Reading the interface of a minibinder against a Fido domain protein

Our starting design is a 77-residue helical minibinder, and its target is a Fido domain-containing protein from Verrucomicrobiota. All structures and effects on binding here are computer predictions, not laboratory measurements.

Target: MKKVWLSEIPWSVVVETNRLLCAPKGAFHGPTSDGFETTKQLWNKRYTSEMELNQAIQLCRECHRLAPFCNFNGNTFVAIIRTIIGNLDLSPDLSVALRSLAGHIVAGISTPEEEKQLLELIDRHIPTRHD

Starting design: MKDRIIKFLERLLEFVKKIKNSSGSNDDFVNIIIFFLFMLLEYLRSNDDDGGDDDDFIIEALKMIIKYLRKVIKKFK

Backbone model:
Amino acid sequence: MKKVWLSEIPWSVVVETNRLLCAPKGAFHGPTSDGFETTKQLWNKRYTSEMELNQAIQLCRECHRLAPFCNFNGNTFVAIIRTIIGNLDLSPDLSVALRSLAGHIVAGISTPEEEKQLLELIDRHIPTRHD
Amino acid sequence: MKDRIIKFLERLLEFVKKIKNSSGSNDDFVNIIIFFLFMLLEYLRSNDDDGGDDDDFIIEALKMIIKYLRKVIKKFK
């Protein structure tokens, strides 16, 4: 399984993604008092680590739950995880399926069946690399 | 046309990837450009809804990509 490279996705990308989502809607782009710094620290701690795809999905899910921004937290981390998956050079059908399942998981609307299906797709189709 | 924008962004992404491979360096600005190009492409391919505000998102994303692209060009000149 090829590891997902969060080392190329600094916290500044997360912040700018939220701004890009807020601006067209006239929504306030700003930090929350309790969630922003906690999430930034969690992201920065994991940013220097190599991660498997499911670990990256779970990081984005937790970051959404921590609510670092006043608006569009779910949309922000859904956009990031979908972009990460889109960058994995997968077949179109597999990419669509994984992005959909990962999006539901990060958004907090997944079922246990969807979570199981995600893991099965990862195990079956995302080869492990040892290089 | 949405399809023309997607095709243009795909070509730009290939060009920026060539810059990354040719430079031999792991440049943060180049990696940021590549990530936002992927994000914009994912947005365009997945968002089938007719949001008028989608143009503003696309414009802001392009401004960001151009900002970092200018920084890369300065670095290689």

The binder's second helix lies across a largely helical face of the target. Its F35 rests against target I9, V13, I80 and T83, its F36 against V13 and L20, and its M39 against T17 and T83. Its N31 and F38 meet target E8 and N87 respectively. Further along, E42 forms salt bridges with target R82 and R99, and S46 hydrogen-bonds to that same R82.

From the third helix, F57 and M64 lean on target L20, D56 touches target P24, and D53 pairs with target K25. The first helix offers K20 to target E8. Each mutant carries replacements in the binder and is compared with the current lead, initially this design.

What happens with M39->G and D53->E together? Predicted binding is weaker. Glycine removes the side chain that lay against target T17 and T83 and tends to loosen a helix, while glutamate keeps the charge that paired with target K25. The glycine is the likelier culprit, but the mutant cannot be placed reliably on the target, and the two effects cannot be separated.

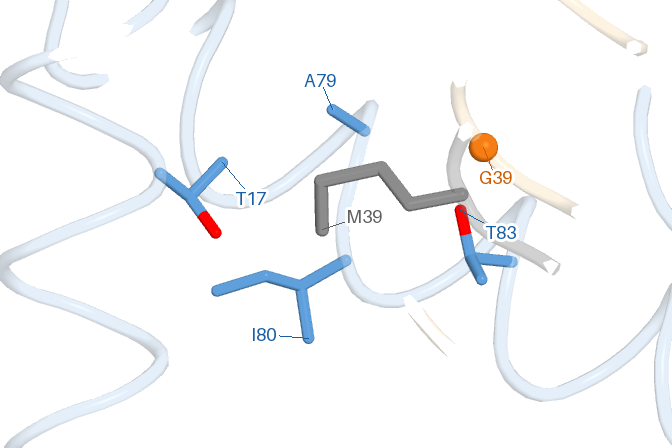
M39->G is shown near target T17, A79, I80 and T83, with the old side chain in gray, the new in orange and target residues in blue. The close-ups each come from a single predicted structure, whose polar contacts are dashed; the description keeps to bonds found in a majority of the models.

How does the design respond to F35->L with E42->Q? The pair is predicted to impair binding. Leucine offers less surface than the ring to the patch around target I9, V13 and I80, and glutamine lacks the charge that engaged target R82 and R99. Either could matter, and the new contacts are uncertain.

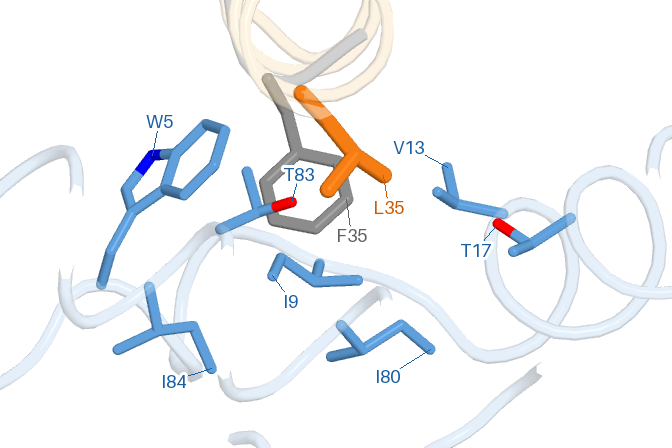
F35->L is shown among target residues including W5, I9, V13, I80 and T83.

What about F35->L alone? Again there is a predicted loss, with no dependable binding arrangement, so this replacement is costly even with E42 intact. Leucine is hydrophobic too, which suggests that the patch calls for the size or flat shape of phenylalanine as well.

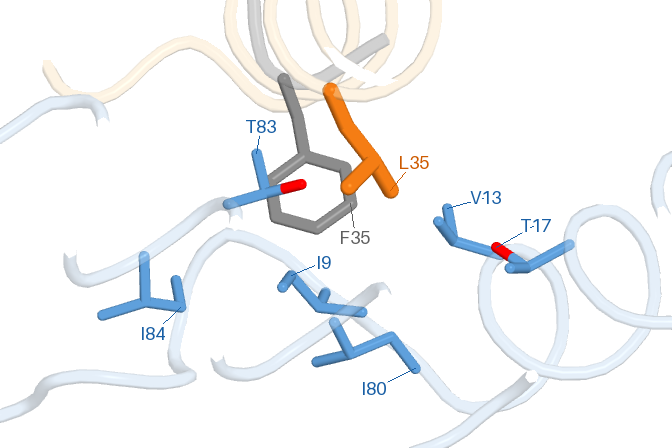
F35->L is shown beside target I9, V13, T17, I80, T83 and I84.

Suppose we combine M39->H and S46->W? Predicted affinity falls sharply. A rigid, polar ring replaces the flexible methionine beside target T17 and T83, and a bulky tryptophan replaces the serine that bonded to target R82. Poor fit at either site is plausible, though the modelled complex is too uncertain to show it.

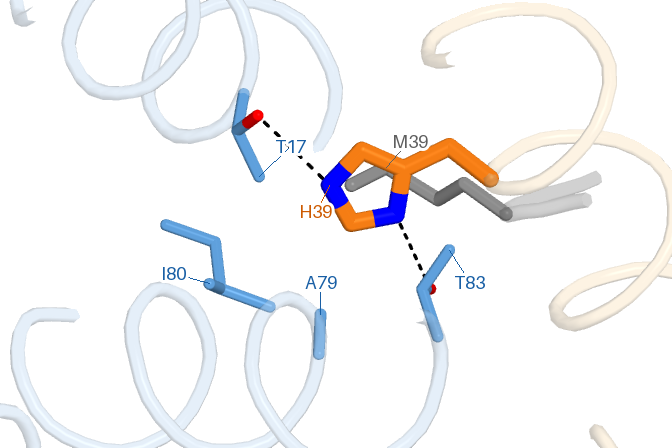
M39->H is shown with target T17, A79, I80 and T83.

How do M39->K and D56->V fare? They are predicted to be severely damaging, and the mutant's position on the target is unresolved. Lysine is about as long as methionine but brings a charge to a largely nonpolar spot. Valine, replacing the aspartate beside target P24, is poorly suited to helices and may share the blame.

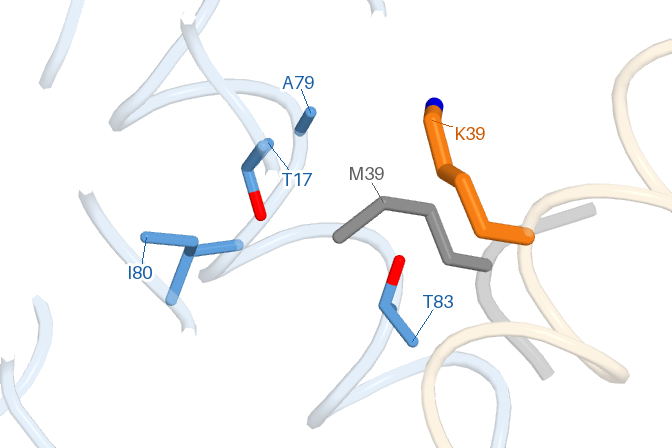
M39->K is shown near target T17, A79, I80 and T83.

What does M39->T do by itself? Predicted binding is weaker, again without a trustworthy placement. Threonine is short, polar and branched close to the backbone, so it probably cannot cover target T17 and T83 as methionine does. This time the loss belongs to position 39 alone.

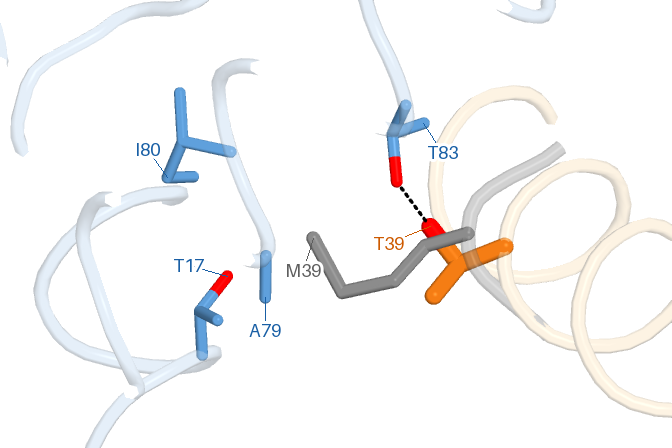
M39->T is shown facing target T17, A79, I80 and T83.

Where do E42->L and M64->Q take us? Predicted affinity rises, and this mutant becomes the current lead. L42 gives up the salt bridges and settles against target G86 and R99; an arginine's hydrocarbon stem can be a good partner for leucine. Q64 only grazes target E16, where methionine touched both E16 and L20.

The surroundings shift too. Binder I32 reaches target E16 and binder E60 reaches target L20 and P24, while binder F36, M39 and D56 slip from target V13, T83 and P24 respectively. The gain may reflect this resettling, and neither replacement can claim it alone.

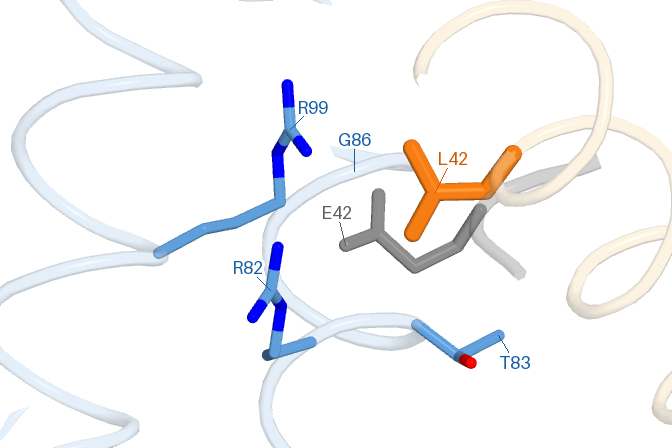
E42->L is shown with target R82, T83, G86 and R99.

What follows from F38->K? It is predicted to improve binding, and K38 is carried forward. The lysine keeps the contact that phenylalanine made with target N87 and adds a salt bridge to target E8. A long, charged side chain seems to suit these polar neighbors better than an aromatic ring.

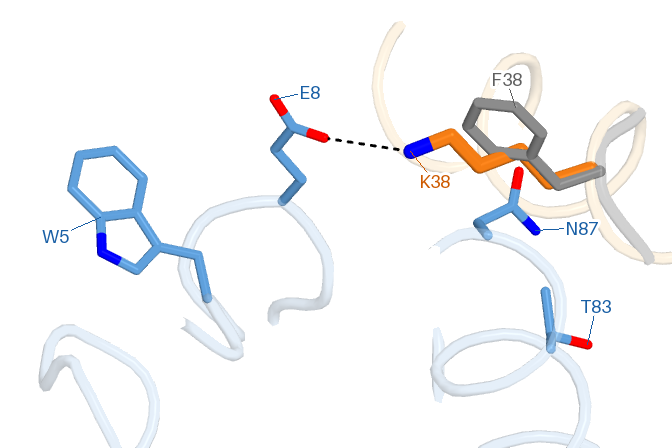
F38->K is shown near target W5, E8, T83 and N87.

And if we make F35->S and Q64->E? The result is a large predicted loss, with no reliable picture of the complex. Serine strips away the ring that spanned target I9, V13, I80 and T83, a likely cause given the leucine result. Q64 had no persistent contact to lose, although a new negative charge near target E16 could also hurt.

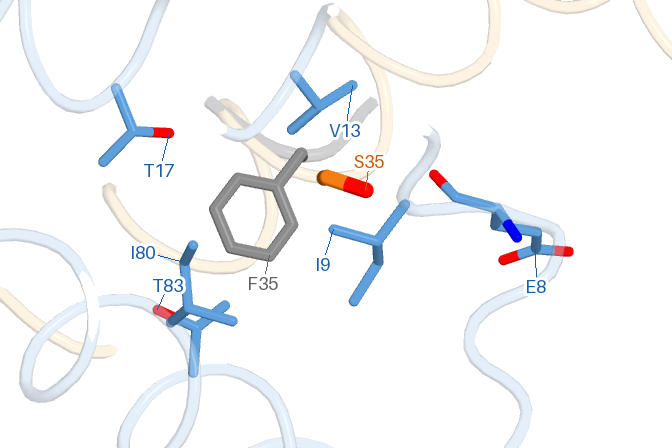
F35->S is overlaid on the earlier design's pose, near target E8, I9, V13, I80 and T83.

What is the effect of N31->W with D56->M? The pair is predicted to be tolerated, with about the same binding, so the current lead stays. Tryptophan touches target E8 as well as the P10 that asparagine now meets, and methionine, like aspartate, only skims target P24. Binder D28 also reaches target P10 and S12, and binder M39 regains target T83. Added contact need not mean a predicted gain.

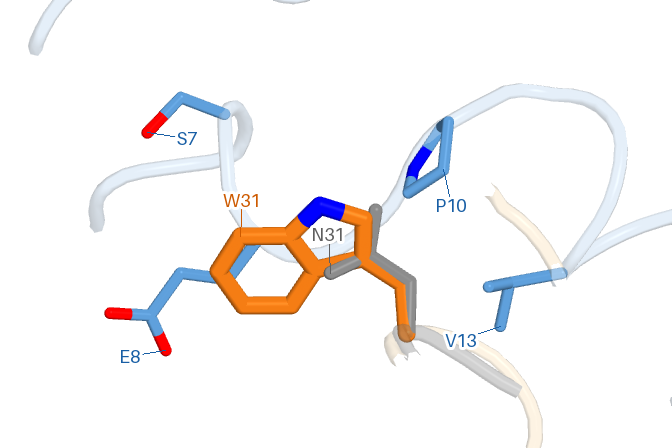
N31->W is shown beside target S7, E8, P10 and V13.

What do we get from M39->L and S46->D? Predicted binding is stronger, and both enter the current lead. Serine's hydrogen bond, by now made to target R99, becomes a salt bridge from aspartate. L39 trades methionine's contact with target T17 for light brushes with target L20, A79 and T83. The charge pair is an appealing explanation, but it is not tested alone. Leucine may be acceptable because, unlike the earlier replacements at 39, it remains sizeable and nonpolar.

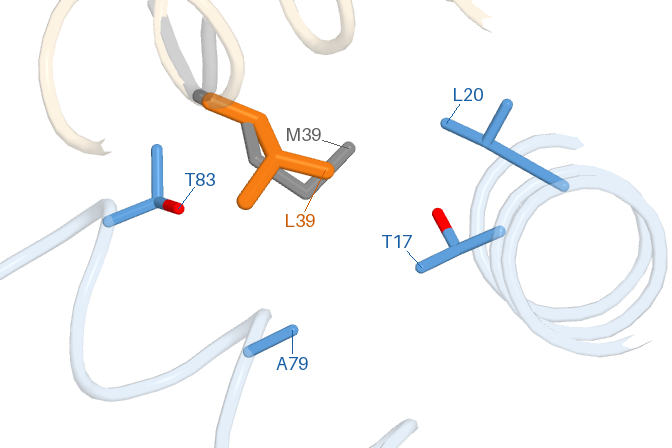
M39->L is shown among target T17, L20, A79 and T83.

How about N31->L together with Y68->F? This is predicted to be advantageous, and both are kept. Leucine lies against target E8 and P10 in a loop, where asparagine met only the proline. F68 stays against target E16 but loses tyrosine's hydrogen bond, and binder K38 loses its bridge to target E8. Better nonpolar fit may outweigh those polar losses, but tryptophan touched the same loop residues to no benefit, so the contacts explain this only partly.

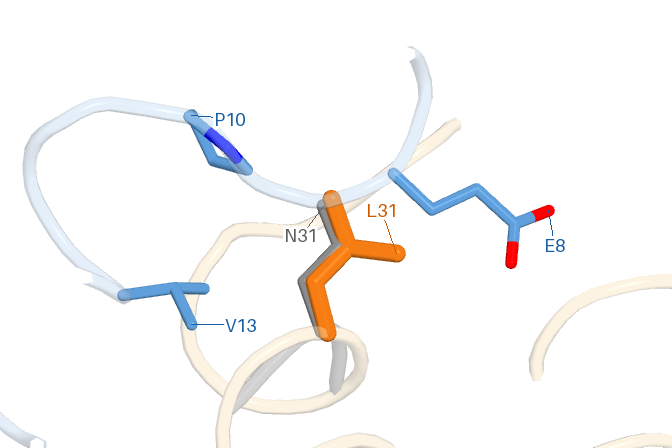
N31->L is shown with target E8, P10 and V13.

What comes of L31->F and A61->K? Predicted affinity drops steeply. F31 keeps leucine's partners, target E8 and P10. Alanine sat snugly against target L20, whereas lysine only skirts target L20 and L21. Binder F57 and E60 both lose target L20, and E60 loses target A23 too. New salt bridges from binder K38 and D46 to target E8 and R82, and a contact from binder Q64 to target L20, do not compensate. Since even tryptophan was tolerated at 31, lysine disturbing the third helix's fit is the likelier cause.

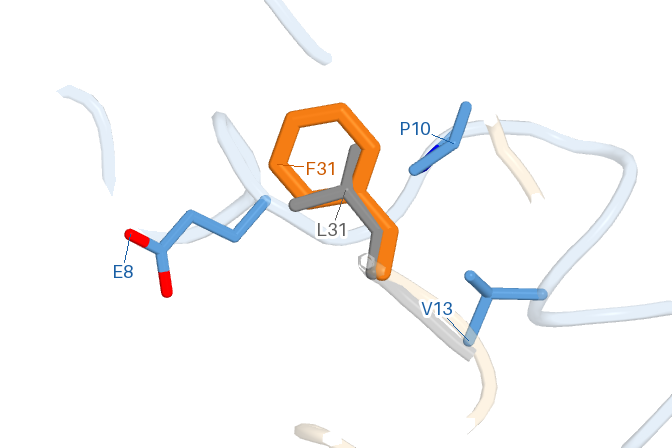
L31->F is shown against target E8, P10 and V13.

What should we expect from F35->R and K38->N? Predicted binding is far weaker, and no convincing arrangement emerges. Arginine brings a charge to the largely hydrophobic patch of target I9, V13, T17, I80 and T83, while asparagine shortens and neutralizes the side chain beside target N87. The result fits the other losses at 35, though both replacements may contribute.

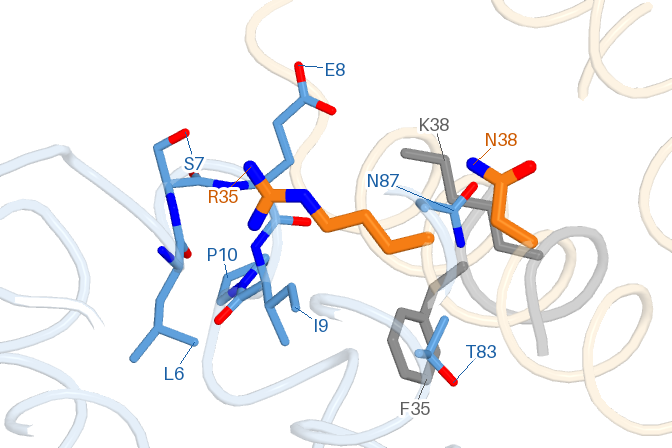
F35->R and K38->N are overlaid on the earlier design's pose, near target E8, I9, P10, T83 and N87.

How does the design take two tyrosines, I32->Y and D46->Y? They are predicted to impair binding greatly. Y32 keeps isoleucine's contact with target V13 but loses target E16, and Y46 merely leans on target R99 where aspartate paired with its charge. Binder E60, A61 and F68 lose target P24, L20 and E16 respectively, although binder D56 picks up that proline. The rings may displace the third helix, adding to the cost of the missing salt bridge.

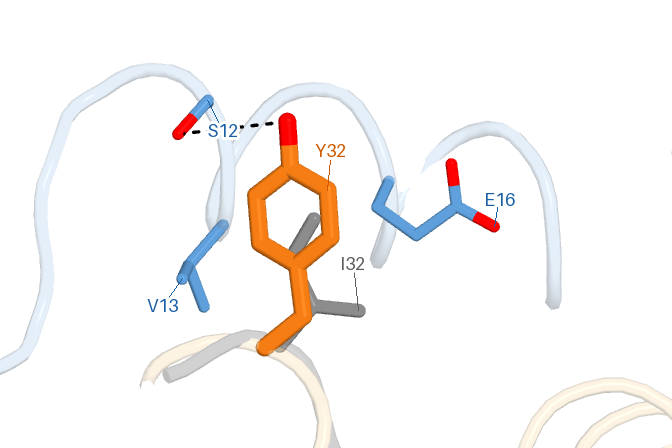
I32->Y is shown near target S12, V13 and E16.

What do K38->R and L42->M bring? Predicted affinity is essentially unchanged, and neither is kept. Arginine stays against target N87, adds a hydrogen bond to it and restores the bridge to target E8. Methionine keeps leucine's present partners, target R82 and R99, and adds target T83. Both preserve the character of their position, which may be why the extra contacts matter so little.

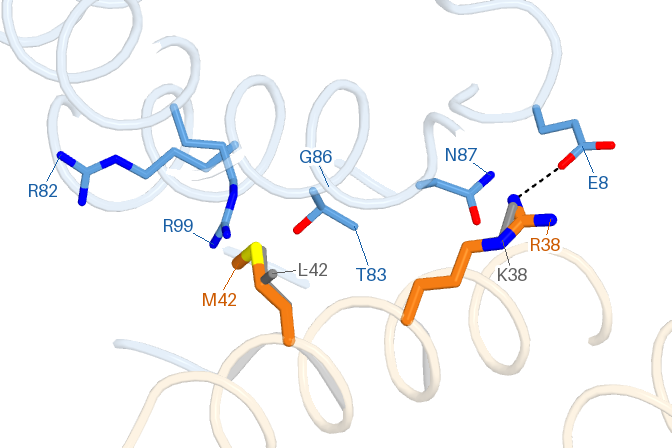
L42->M and K38->R are shown with target E8, R82, T83, G86, N87 and R99.

What happens with E60->P and Q64->N? There is a predicted loss. Glutamate lay along target L20, A23 and P24, whereas proline scarcely reaches the first of these and tends to disrupt a helix. N64 grazes target L20 much as glutamine did, so proline is the more probable cause. A new salt bridge from binder D56 to target K25 does not make up the difference.

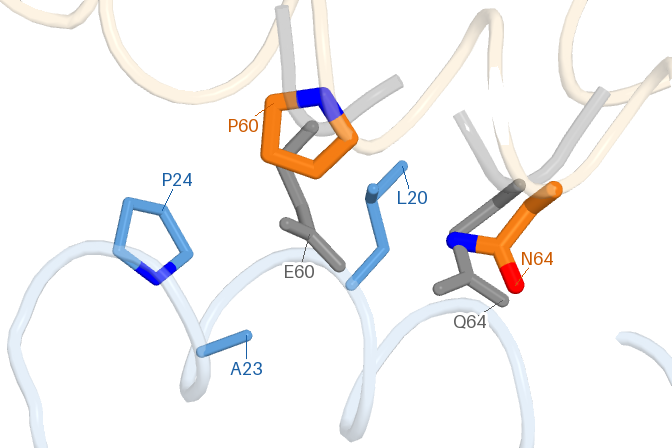
E60->P and Q64->N are shown near target L20, A23 and P24.

The best design overall therefore carries N31->L, F38->K, M39->L, E42->L, S46->D, M64->Q and Y68->F. Its predicted binding is far stronger than that of the starting design, and its interface is modelled with confidence.

Final design: MKDRIIKFLERLLEFVKKIKNSSGSNDDFVLIIIFFLKLLLLYLRDNDDDGGDDDDFIIEALKQIIKFLRKVIKKFK

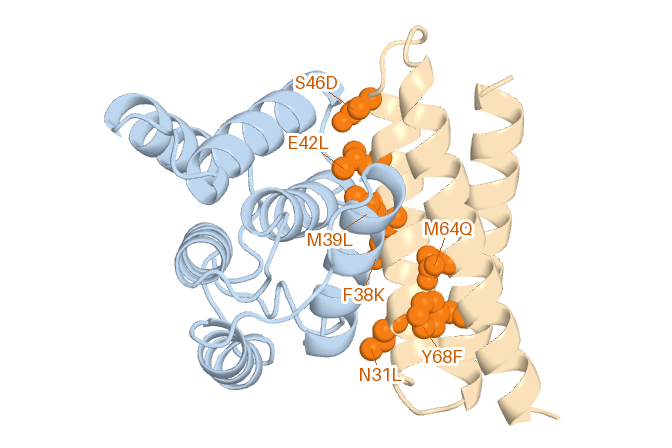
The whole final complex is shown with the target in pale blue, the binder in pale orange and side chains that differ from the start as orange spheres.

So what does this target want from a binder? The predictions favor a hydrophobic center on the second helix, with F35 over target I9, V13, T17, I80 and T83, flanked by I32 and F36. They favor a sizeable nonpolar side chain at 39, and leucine at 31 against the target's loop. Toward the polar edge, they favor a long positive side chain at 38 beside target N87, leucine or methionine at 42 along target R82 and R99, and aspartate at 46 to pair with that R99. On the third helix, F57, E60 and a small A61 gather around target L20, while F68 meets target E16.

The predictions argue against shrinking or charging position 35, and against tiny, polar or charged residues at 39. With less certainty, since these came in pairs, they disfavor bulky rings at 32 and 46, lysine at 61 and proline at 60. Extra salt bridges at the edges appear to be no substitute for a close fit over the target's hydrophobic patches.